# Mutating an antibody Fv against a DUF4177 domain protein

A tyrosine on a loop of the target sat where the third loops of both antibody chains met in the starting model. The target was a DUF4177 domain-containing protein from Chloroflexota, and the binder was an antibody Fv. All structures and effects on binding described here came from prediction, with none measured in a laboratory.

Target sequence: MIDETRVIPAKEIIEDPEAVRGFQRAYIMIIEADSVYRFKQLLEAMDIMALQGWELVQMDIETSYGLTLWKNPYFKTKSVGI

Starting design: VH: QVQLVQSGAEVKKPGSSVKVSCKASGGTFRSFIISWVRQAPGQGLEWMGWITIKFRVANYAQKFQGRVIITADESSNTAYMELNSLKSEDTAVYYCAKLAIGYFDYETGQYIDGLDIWGQGTMVTVSS VL: DIVLTQTPLSLPVSLGDQASISCRSSQSLEDDDGNTRLHWYLQKPGQSPKLLIYKVSNRFSGVPDRFSGSGSGTDFTLKISRVEAEDLGVYFCSQQDNILRFTFGAGTKLELK

Backbone model:
């Protein structure tokens, strides 16, 4: 069974903000591997996701890694189709 | 103190599946990121994938994409790795290991990183 | 994909010798801020791997100070100043990328002559 969540480093989102417009996924997880030292990078990636219409579902930023899970509210699953 | 205890050894036929369990004690299981790593007899270590327990998001090595499923059950503090369509080259010891996150080491002045806690390993033998 | 090349693959020693193990990466492991997630593990005979050194040079809790790690960019070294019997086993270097994936070197077996 293939996981529908794509995992992307925060840096990749920052370097190519337009990439997320083309994703055909219900969920994306963004990871910042040095969130203690790069909190501003994490926040910038989150701003890009929000501006592109993704909804923040959950986050964990209390550790040395920043993890944020995002949902595309307009993505329709094939099994529902409606 | 965190410990990871794995299920017992298994003997499987080619084409079948195996599901290895990894039960955690100590710490806060929900906050763990668990990786699975295997070691064929006399060989090195091969990373298979990880799972974030809190998010229930898994990520897999390309080699195992489509054959491996990593899951977790928070109520039992247990992570699982299922490997399908077994071949003889899948004979290996399978380890679960926890990523070190969120712990600052005052002696080094650094956040600890790497796979800090390992299970004891589960031997999976695939033979006809 | 990043490839880690360890040398030597086998390192025969006498107790009390100094030992040195090399790990070379196919590309630089430094990120933009100079952080390097290169780790060393020791697998003693019949045991699971154990974290020894994290982030190039930092000894994990309980690791004796005879172990030291160094290096930058693509070249990394683990040194043991005076080998003891409990140090025998296989040493693996590993790298950890920015989405938490790992690759490992092939291992270096530290064994008695």
């Amino acid at each position: 069974m293939i996981d529908e969540t794509r995992v992307i480093p925060a840096k990749e989102i920052i370097e190519d903000p337009e990439a997320v417009r083309g994703f055909q996924r219900a969920y994306i997880m963004i990871i910042e591997a040095d969130s203690v030292y790069r909190f501003k990078q994490l926040l910038e990636a989150m701003d890009i996701m929000a501006l592109q219409g993704w909804e923040l579902v959950q986050m964990d930023i209390e550790t040395s890694y920043g993890l944020t899970l995002w949902k595309n509210p307009y993505f329709k699953t094939k099994s529902v189709g409606i | 103190q965190v410990q990871l205890v794995q299920s017992g050894a298994e003997v499987k036929k080619p084409g079948s599946s195996v599901k290895v369990s990894c039960k955690a004690s100590g710490g806060t299981f929900r906050s763990f990121i668990i990786s699975w790593v295997r070691q064929a007899p006399g060989q090195g270590l091969e990373w298979m994938g990880w799972i974030t327990i809190k998010f229930r998001v898994a990520n897999y090595a390309q080699k195992f994409q489509g054959r491996v499923i990593i899951t977790a059950d928070e109520s039992s503090n247990t992570a699982y790795m299922e490997l399908n369509s077994l071949k003889s080259e899948d004979t290996a010891v399978y380890y679960c290991a926890k990523l070190a996150i969120g712990y600052f080491d005052y002696e080094t002045g650094q956040y600890i990183d790497g796979l800090d806690i390992w299970g004891q390993g589960t031997m999976v033998t695939v033979s006809s | 994909d990043i490839v880690l090349t360890q040398t030597p693959l086998s390192l025969p020693v006498s107790l009390g010798d100094q030992a040195s193990i090399s790990c070379r990466s196919s590309q630089s492991l430094e990120d933009d801020d100079g952080n390097t997630r290169l780790h060393w593990y020791l697998q003693k005979p019949g045991q699971s791997p154990k974290l020894l050194i994290y982030k190039v040079s930092n000894r994990f809790s309980g690791v004796p100070d005879r172990f030291s790690g160094s290096g930058s960019g693509t070249d990394f070294t683990l040194k043991i100043s005076r080998v003891e019997a409990e140090d025998l086993g296989v040493y693996f270097c590993s790298q950890q990328d920015n989405i938490l994936r790992f690759t490992f070197g092939a291992g270096t077996k530290l064994e008695l002559k």

Binder residues are marked VH or VL and numbered sequentially along each chain; unmarked residues belong to the target. The tyrosine, Tyr65, lay among VH Leu99, VH Ile101 and VL Leu100 and was hydrogen bonded to VH Asp113 and VL Gln96. CDR-H2 covered a largely hydrophobic strand surface around Met29, while CDR-L1 faced the charged Lys11, Asp34 and Arg38. Each round mutated the incumbent, the best design so far, and was compared with it.

## The strand surface and its surroundings

Round 1 changed VH lysine 54 to threonine, VH asparagine 59 to histidine and VH leucine 99 to serine, and the design ranked far worse. The original residues had touched Gln58, Val7 and Tyr65, respectively, and the lysine had also bonded to the Met59 backbone. Shorter side chains at VH 54 and 99 may have fallen short of their partners, but no reliable complex was predicted.

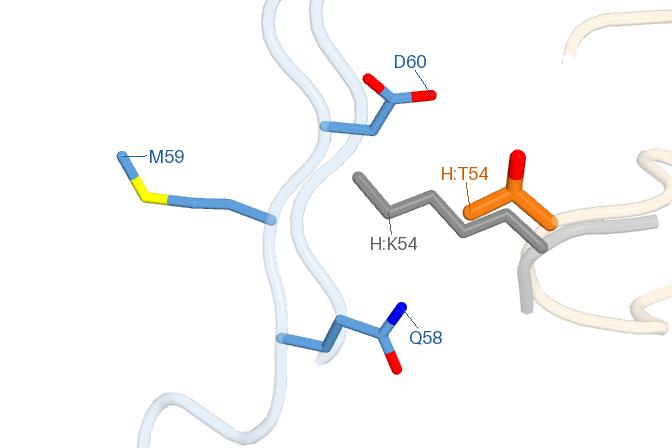
VH lysine 54 to threonine near Gln58, Met59 and Asp60, with the old side chain gray, the new one orange and target residues blue. Throughout, dashed lines are the polar contacts of just the one model drawn; only those that persist from model to model count as bonds in the text.

Round 2 combined VH lysine 54 to arginine, VH phenylalanine 55 to tryptophan and VH isoleucine 101 to methionine. Computed binding went down sharply. VH Phe55 had rested against Met29, Gln58, Met59, Asp60, Leu67 and Leu69. A larger ring might not fit there, although the uncertain model could not single out a cause.

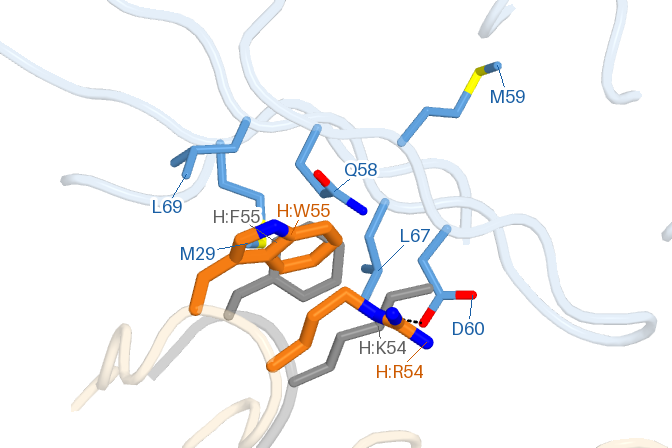
VH phenylalanine 55 to tryptophan and VH lysine 54 to arginine near Met29, Gln58, Asp60 and Leu67.

In round 3, VH phenylalanine 55 to valine and VL leucine 100 to tyrosine were expected to reduce affinity. The valine reached only Gln58, leaving the hydrophobic part of the phenylalanine's site. The tyrosine kept the leucine's contacts with Ile31 and Tyr65 and added Ala33, so lost packing at VH 55 was the likelier explanation.

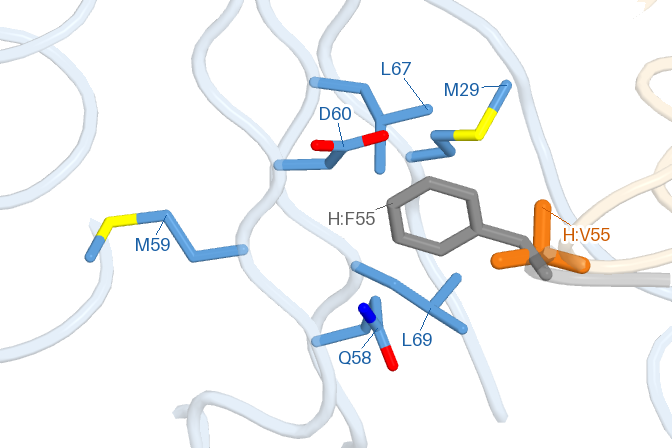
VH phenylalanine 55 to valine near Met29, Gln58, Leu67 and Leu69.

Round 4 introduced VH tryptophan 50 to arginine, VH tyrosine 111 to tryptophan and VL isoleucine 99 to valine, and ranked much worse. VH Trp50 had covered Val7 and Ile31, VH Tyr111 had met Val36 and Ser64, and VL Ile99 had lain along Val7, Ile8 and Pro9. No dependable placement emerged, but a charge against Val7 and Ile31 was a plausible liability.

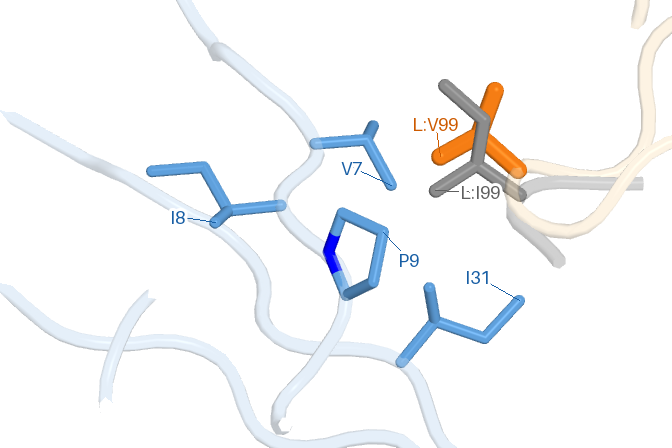
VL isoleucine 99 to valine near Val7, Ile8, Pro9 and Ile31.

## Tyr65 and the neighbouring charges

With VH tyrosine 111 to leucine, VL arginine 37 to tyrosine and VL leucine 100 to threonine in round 5, computed binding fell steeply. VL Arg37 had formed a salt bridge with Asp34, which tyrosine cannot do, and the other mutations shrank side chains that had met Val36 and Ile31. The complex was too uncertain to separate these effects.

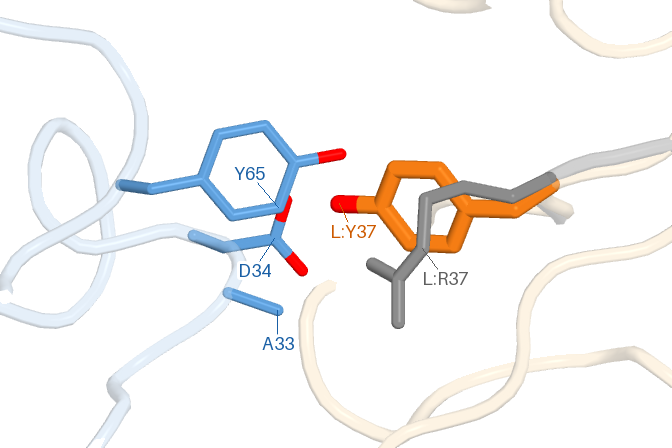
VL arginine 37 to tyrosine, laid onto the earlier design's pose, near Ala33, Asp34 and Tyr65.

Round 6 changed VH isoleucine 101 to aspartate and VL glutamine 96 to glutamate, and the design ranked worse. The aspartate only grazed Glu62 and Thr63, whereas isoleucine had packed against Thr63 and Tyr65. Both VL 96 and the unchanged VH Asp113 lost their hydrogen bonds to Tyr65. Added negative charge may have unsettled this cluster.

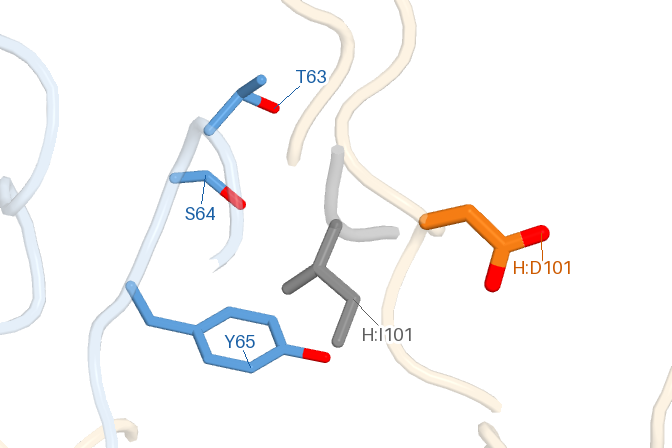
VH isoleucine 101 to aspartate near Thr63, Ser64 and Tyr65.

Round 7 brought VH aspartate 113 to tyrosine, VL arginine 37 to serine and VL leucine 100 to methionine, with computed binding about unchanged. The Asp34 salt bridge disappeared, and VH 113 and VL 100 both left Tyr65. New packing of the tyrosine against Asp34 and the methionine against Ala33 may have compensated. The incumbent stayed.

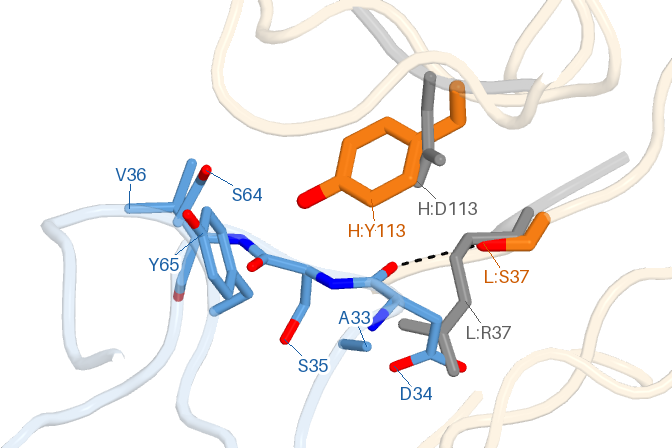
VH aspartate 113 to tyrosine and VL arginine 37 to serine near Ala33, Asp34 and Tyr65.

In round 8, VH isoleucine 33 to methionine, VH alanine 58 to glycine and VL aspartate 33 to glycine ranked about level and were not kept. Both VH positions were marginal to the interface before and after. The VL mutation removed a salt bridge with Arg38, suggesting that this pairing was dispensable here.

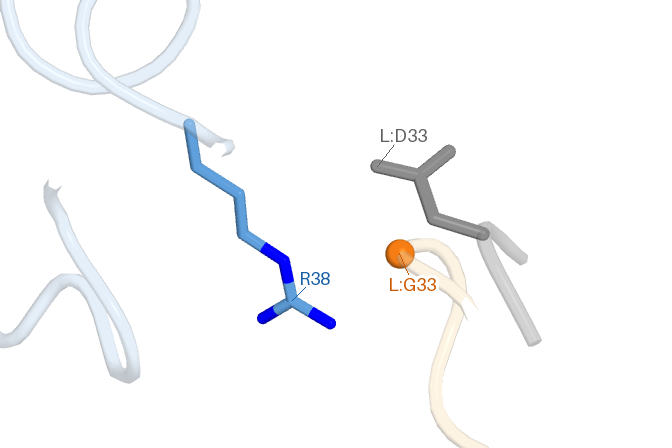
VL aspartate 33 to glycine near Arg38.

Round 9 paired VH isoleucine 33 to valine with VH aspartate 113 to threonine, a combination expected to reduce affinity. The valine lost a faint contact with Leu67. The threonine merely brushed Asp34 instead of bonding to Tyr65, and VL Gln96 lost its own bond to that residue. A looser hold on Tyr65 may have contributed.

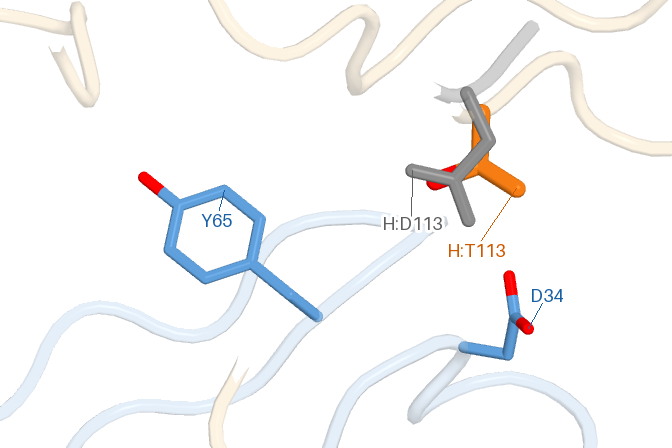
VH aspartate 113 to threonine near Asp34 and Tyr65.

## CDR-H2 and the light-chain edge

Round 10 made VH phenylalanine 55 to tyrosine, VL aspartate 33 to glutamate and VL arginine 37 to valine, and ranked far worse. These added a hydroxyl to the ring facing Met29 and Leu67, lengthened the partner of Arg38 and removed the charge opposite Asp34. Without a credible bound model, the responsible mutation remained unknown.

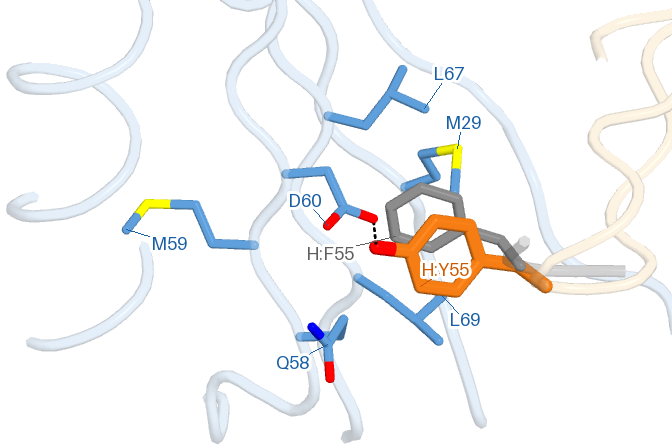
VH phenylalanine 55 to tyrosine near Met29, Gln58, Leu67 and Leu69.

In round 11, VL aspartate 32 to glutamate, VL arginine 37 to lysine and VL asparagine 98 to aspartate made computed binding go up. The lysine preserved the Asp34 salt bridge and added a hydrogen bond to the Ala33 backbone. VL Asp98 stayed against Pro9 and took over the Lys11 salt bridge from VL 32, which now only skimmed Arg38 and Gln41. The rearranged charge pairs probably suited this edge better, though no mutation was isolated. All three entered the new incumbent.

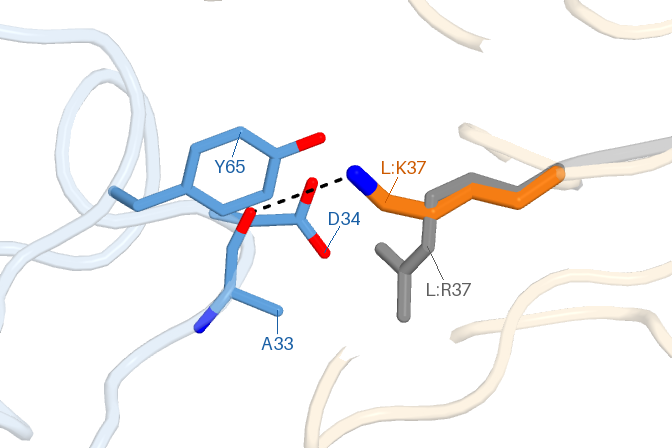
VL arginine 37 to lysine near Ala33, Asp34 and Tyr65.

Round 12 changed VH threonine 52 to methionine, VH lysine 54 to aspartate and VH arginine 56 to threonine, and computed binding dropped heavily. The threonine at VH 52 had touched Leu67, the lysine Gln58, and the arginine, faintly, Met1 and Ile2. The new arrangement was unresolved, but an aspartate near Asp60 could have been repelled, or the methionine crowded.

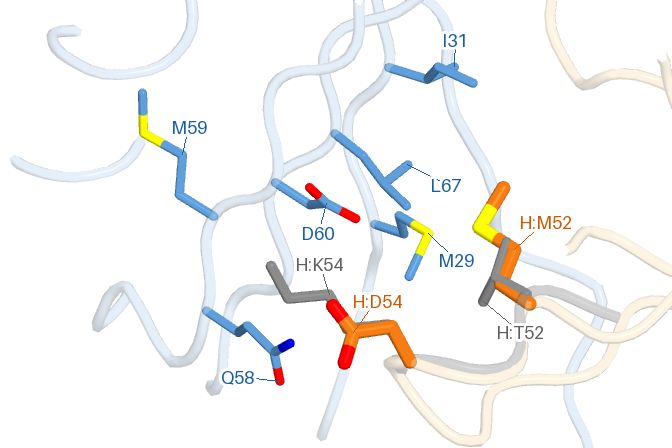
VH lysine 54 to aspartate and VH threonine 52 to methionine near Met29, Gln58, Asp60 and Leu67.

Round 13 introduced VH isoleucine 101 to threonine, VL lysine 37 to methionine and VL glutamine 96 to histidine, and ranked worse. Methionine still lay against Asp34 but could make neither the salt bridge nor the bond to Ala33. The threonine gave up packing on Tyr65, and the histidine lost the hydrogen bond to it. The combined loss of polar bonds was a possible cause.

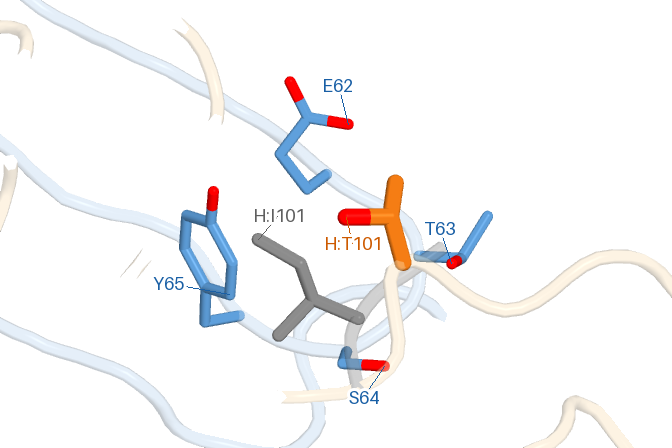
VH isoleucine 101 to threonine near Glu62, Thr63, Ser64 and Tyr65.

The round 14 mutations, VH valine 57 to tyrosine, VL lysine 37 to arginine and VL isoleucine 99 to methionine, were expected to reduce affinity greatly. VH Val57 had fitted against Ile2, Thr5 and Met29, and VL Ile99 against Val7 through Pro9. The variant could not be placed with confidence. Since the starting design had accommodated arginine at VL 37, the reshaped hydrophobic side chains were the stronger suspects.

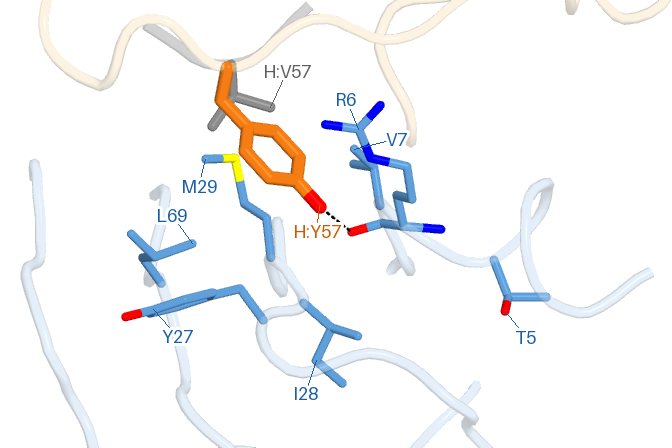
VH valine 57 to tyrosine near Thr5, Val7, Met29 and Leu69.

Round 15 combined VH phenylalanine 55 to leucine, VH alanine 58 to glycine and VH leucine 99 to valine, and computed binding went down. Leucine retained Met29, Gln58 and Leu67 but missed Met59, Asp60 and Leu69. The valine hardly reached Tyr65, and the glycine lost only a slight contact with Asp3. As in round 3, a smaller residue at VH 55 appeared to underfill its site.

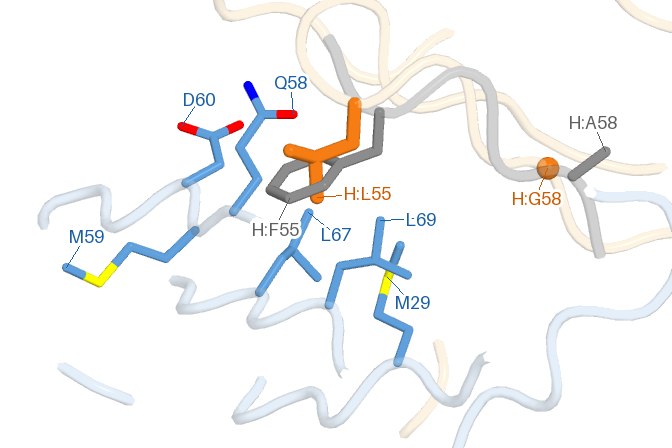
VH phenylalanine 55 to leucine and VH alanine 58 to glycine near Met29, Met59, Asp60 and Leu69.

## The heavy-chain loops

In round 16, VH arginine 56 to phenylalanine and VH isoleucine 101 to threonine ranked better and were carried forward. The phenylalanine made no stable contact, and the threonine touched Thr63 and Tyr65 only lightly, so the side chains themselves did not explain the gain. The backbone of VH Ala100 gained a hydrogen bond to Tyr65 as VL Gln96 lost one, suggesting that CDR-H3 had resettled. The same threonine had ranked worse with different companions in round 13.

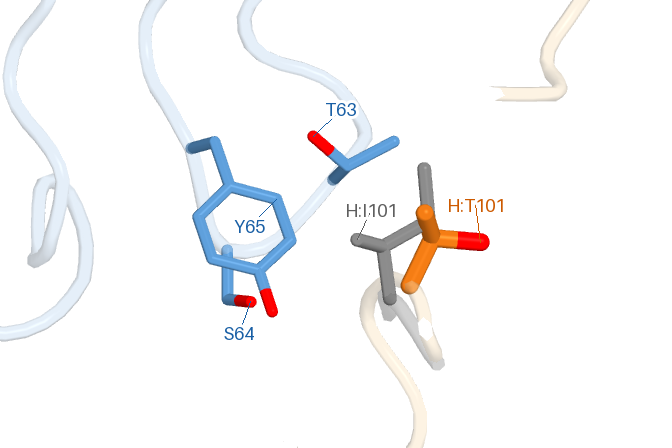
VH isoleucine 101 to threonine near Thr63, Ser64 and Tyr65.

Round 17 changed VH threonine 52 to methionine, VH valine 57 to leucine and VH tyrosine 111 to phenylalanine, and ranked far worse. The first two enlarged side chains beside Met29, while the third removed the hydroxyl from a ring lying against Val36, Tyr37 and Ser64. Crowding in CDR-H2 would be consistent with rounds 12 and 14, but again no trustworthy complex was obtained.

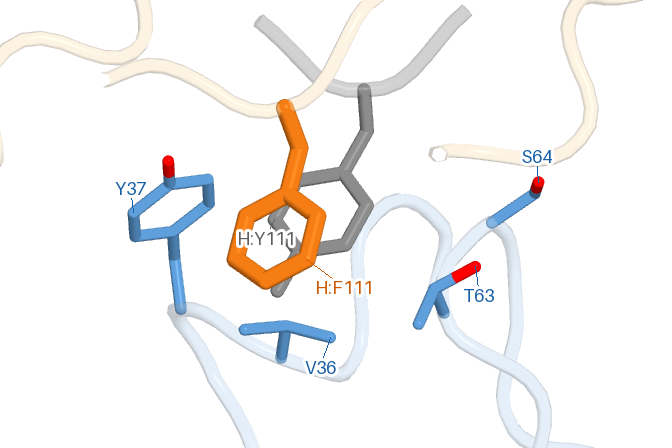
VH tyrosine 111 to phenylalanine near Val36, Tyr37, Thr63 and Ser64.

In round 18, VH threonine 52 to isoleucine, VH phenylalanine 56 to arginine and VH aspartate 113 to threonine were expected to enhance affinity. Isoleucine, branched like threonine but nonpolar, turned slight contacts with Met29 and Leu67 into packing. The restored arginine stayed clear of the target. Unlike in round 9, VH Thr113 kept both the hydrogen bond and the packing with Tyr65. Backbone hydrogen bonds also formed from VH Gly102 to Ser64 and from VH Ile112 to Tyr65, while VL Lys37 lost its bond to Ala33. Fuller packing and a closer CDR-H3 fit probably both contributed, and the design became the incumbent.

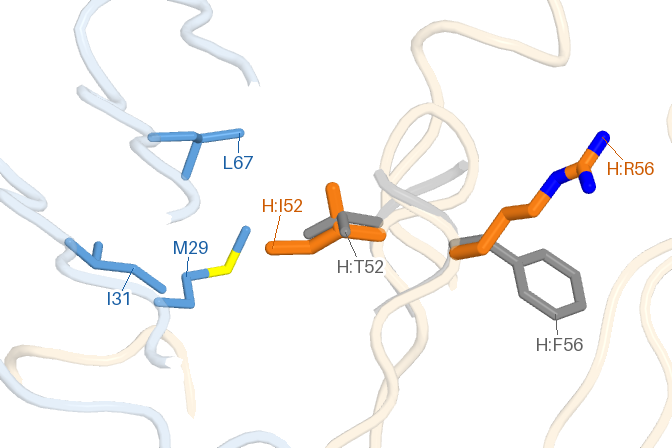
VH threonine 52 to isoleucine and VH phenylalanine 56 to arginine near Met29, Ile31 and Leu67.

## The interface as a whole

The round 18 design was the best overall, ranking far better than the start with a confidently predicted interface. It differed from the start by VH Ile52, Thr101 and Thr113, and VL Glu32, Lys37 and Asp98.

Final design: VH: QVQLVQSGAEVKKPGSSVKVSCKASGGTFRSFIISWVRQAPGQGLEWMGWIIIKFRVANYAQKFQGRVIITADESSNTAYMELNSLKSEDTAVYYCAKLATGYFDYETGQYITGLDIWGQGTMVTVSS VL: DIVLTQTPLSLPVSLGDQASISCRSSQSLEDEDGNTKLHWYLQKPGQSPKLLIYKVSNRFSGVPDRFSGSGSGTDFTLKISRVEAEDLGVYFCSQQDDILRFTFGAGTKLELK

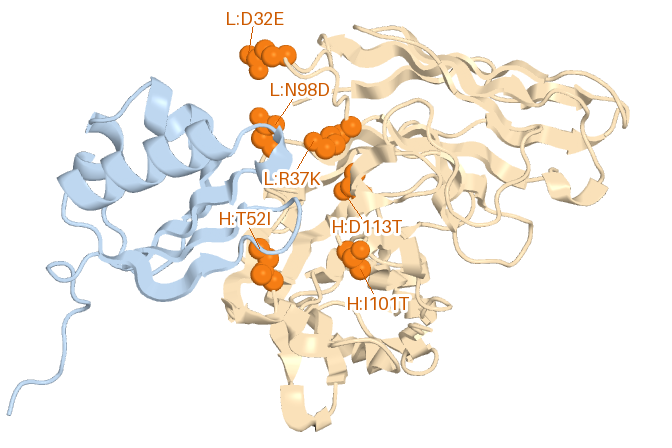
The whole final complex, with the target pale blue, the binder pale orange and side chains that differ from the start as orange spheres.

Because mutations came in groups, preferences at single positions remained inferences. On the strand surface, the predictions favored closely fitted hydrophobic residues: VH Phe55 and Ile52 against Met29 and Leu67, a small VH Val57 beside them, and VH Trp50 and VL Ile99 against Val7 and Ile31. Around Tyr65 they favored packing by VH Leu99 and VL Leu100, a small polar residue at VH 113 and hydrogen bonds from the CDR-H3 backbone, with VH Tyr111 covering Val36 and Tyr37. At the edges they favored complementary charges, with VL Lys37 facing Asp34, VL Asp98 facing Lys11 and VH Lys54 facing Asp60.

The predictions argued against any tested replacement of VH Phe55, methionine at VH 52, larger residues at VH 57, smaller ones at VH 99 and added negative charge around Tyr65.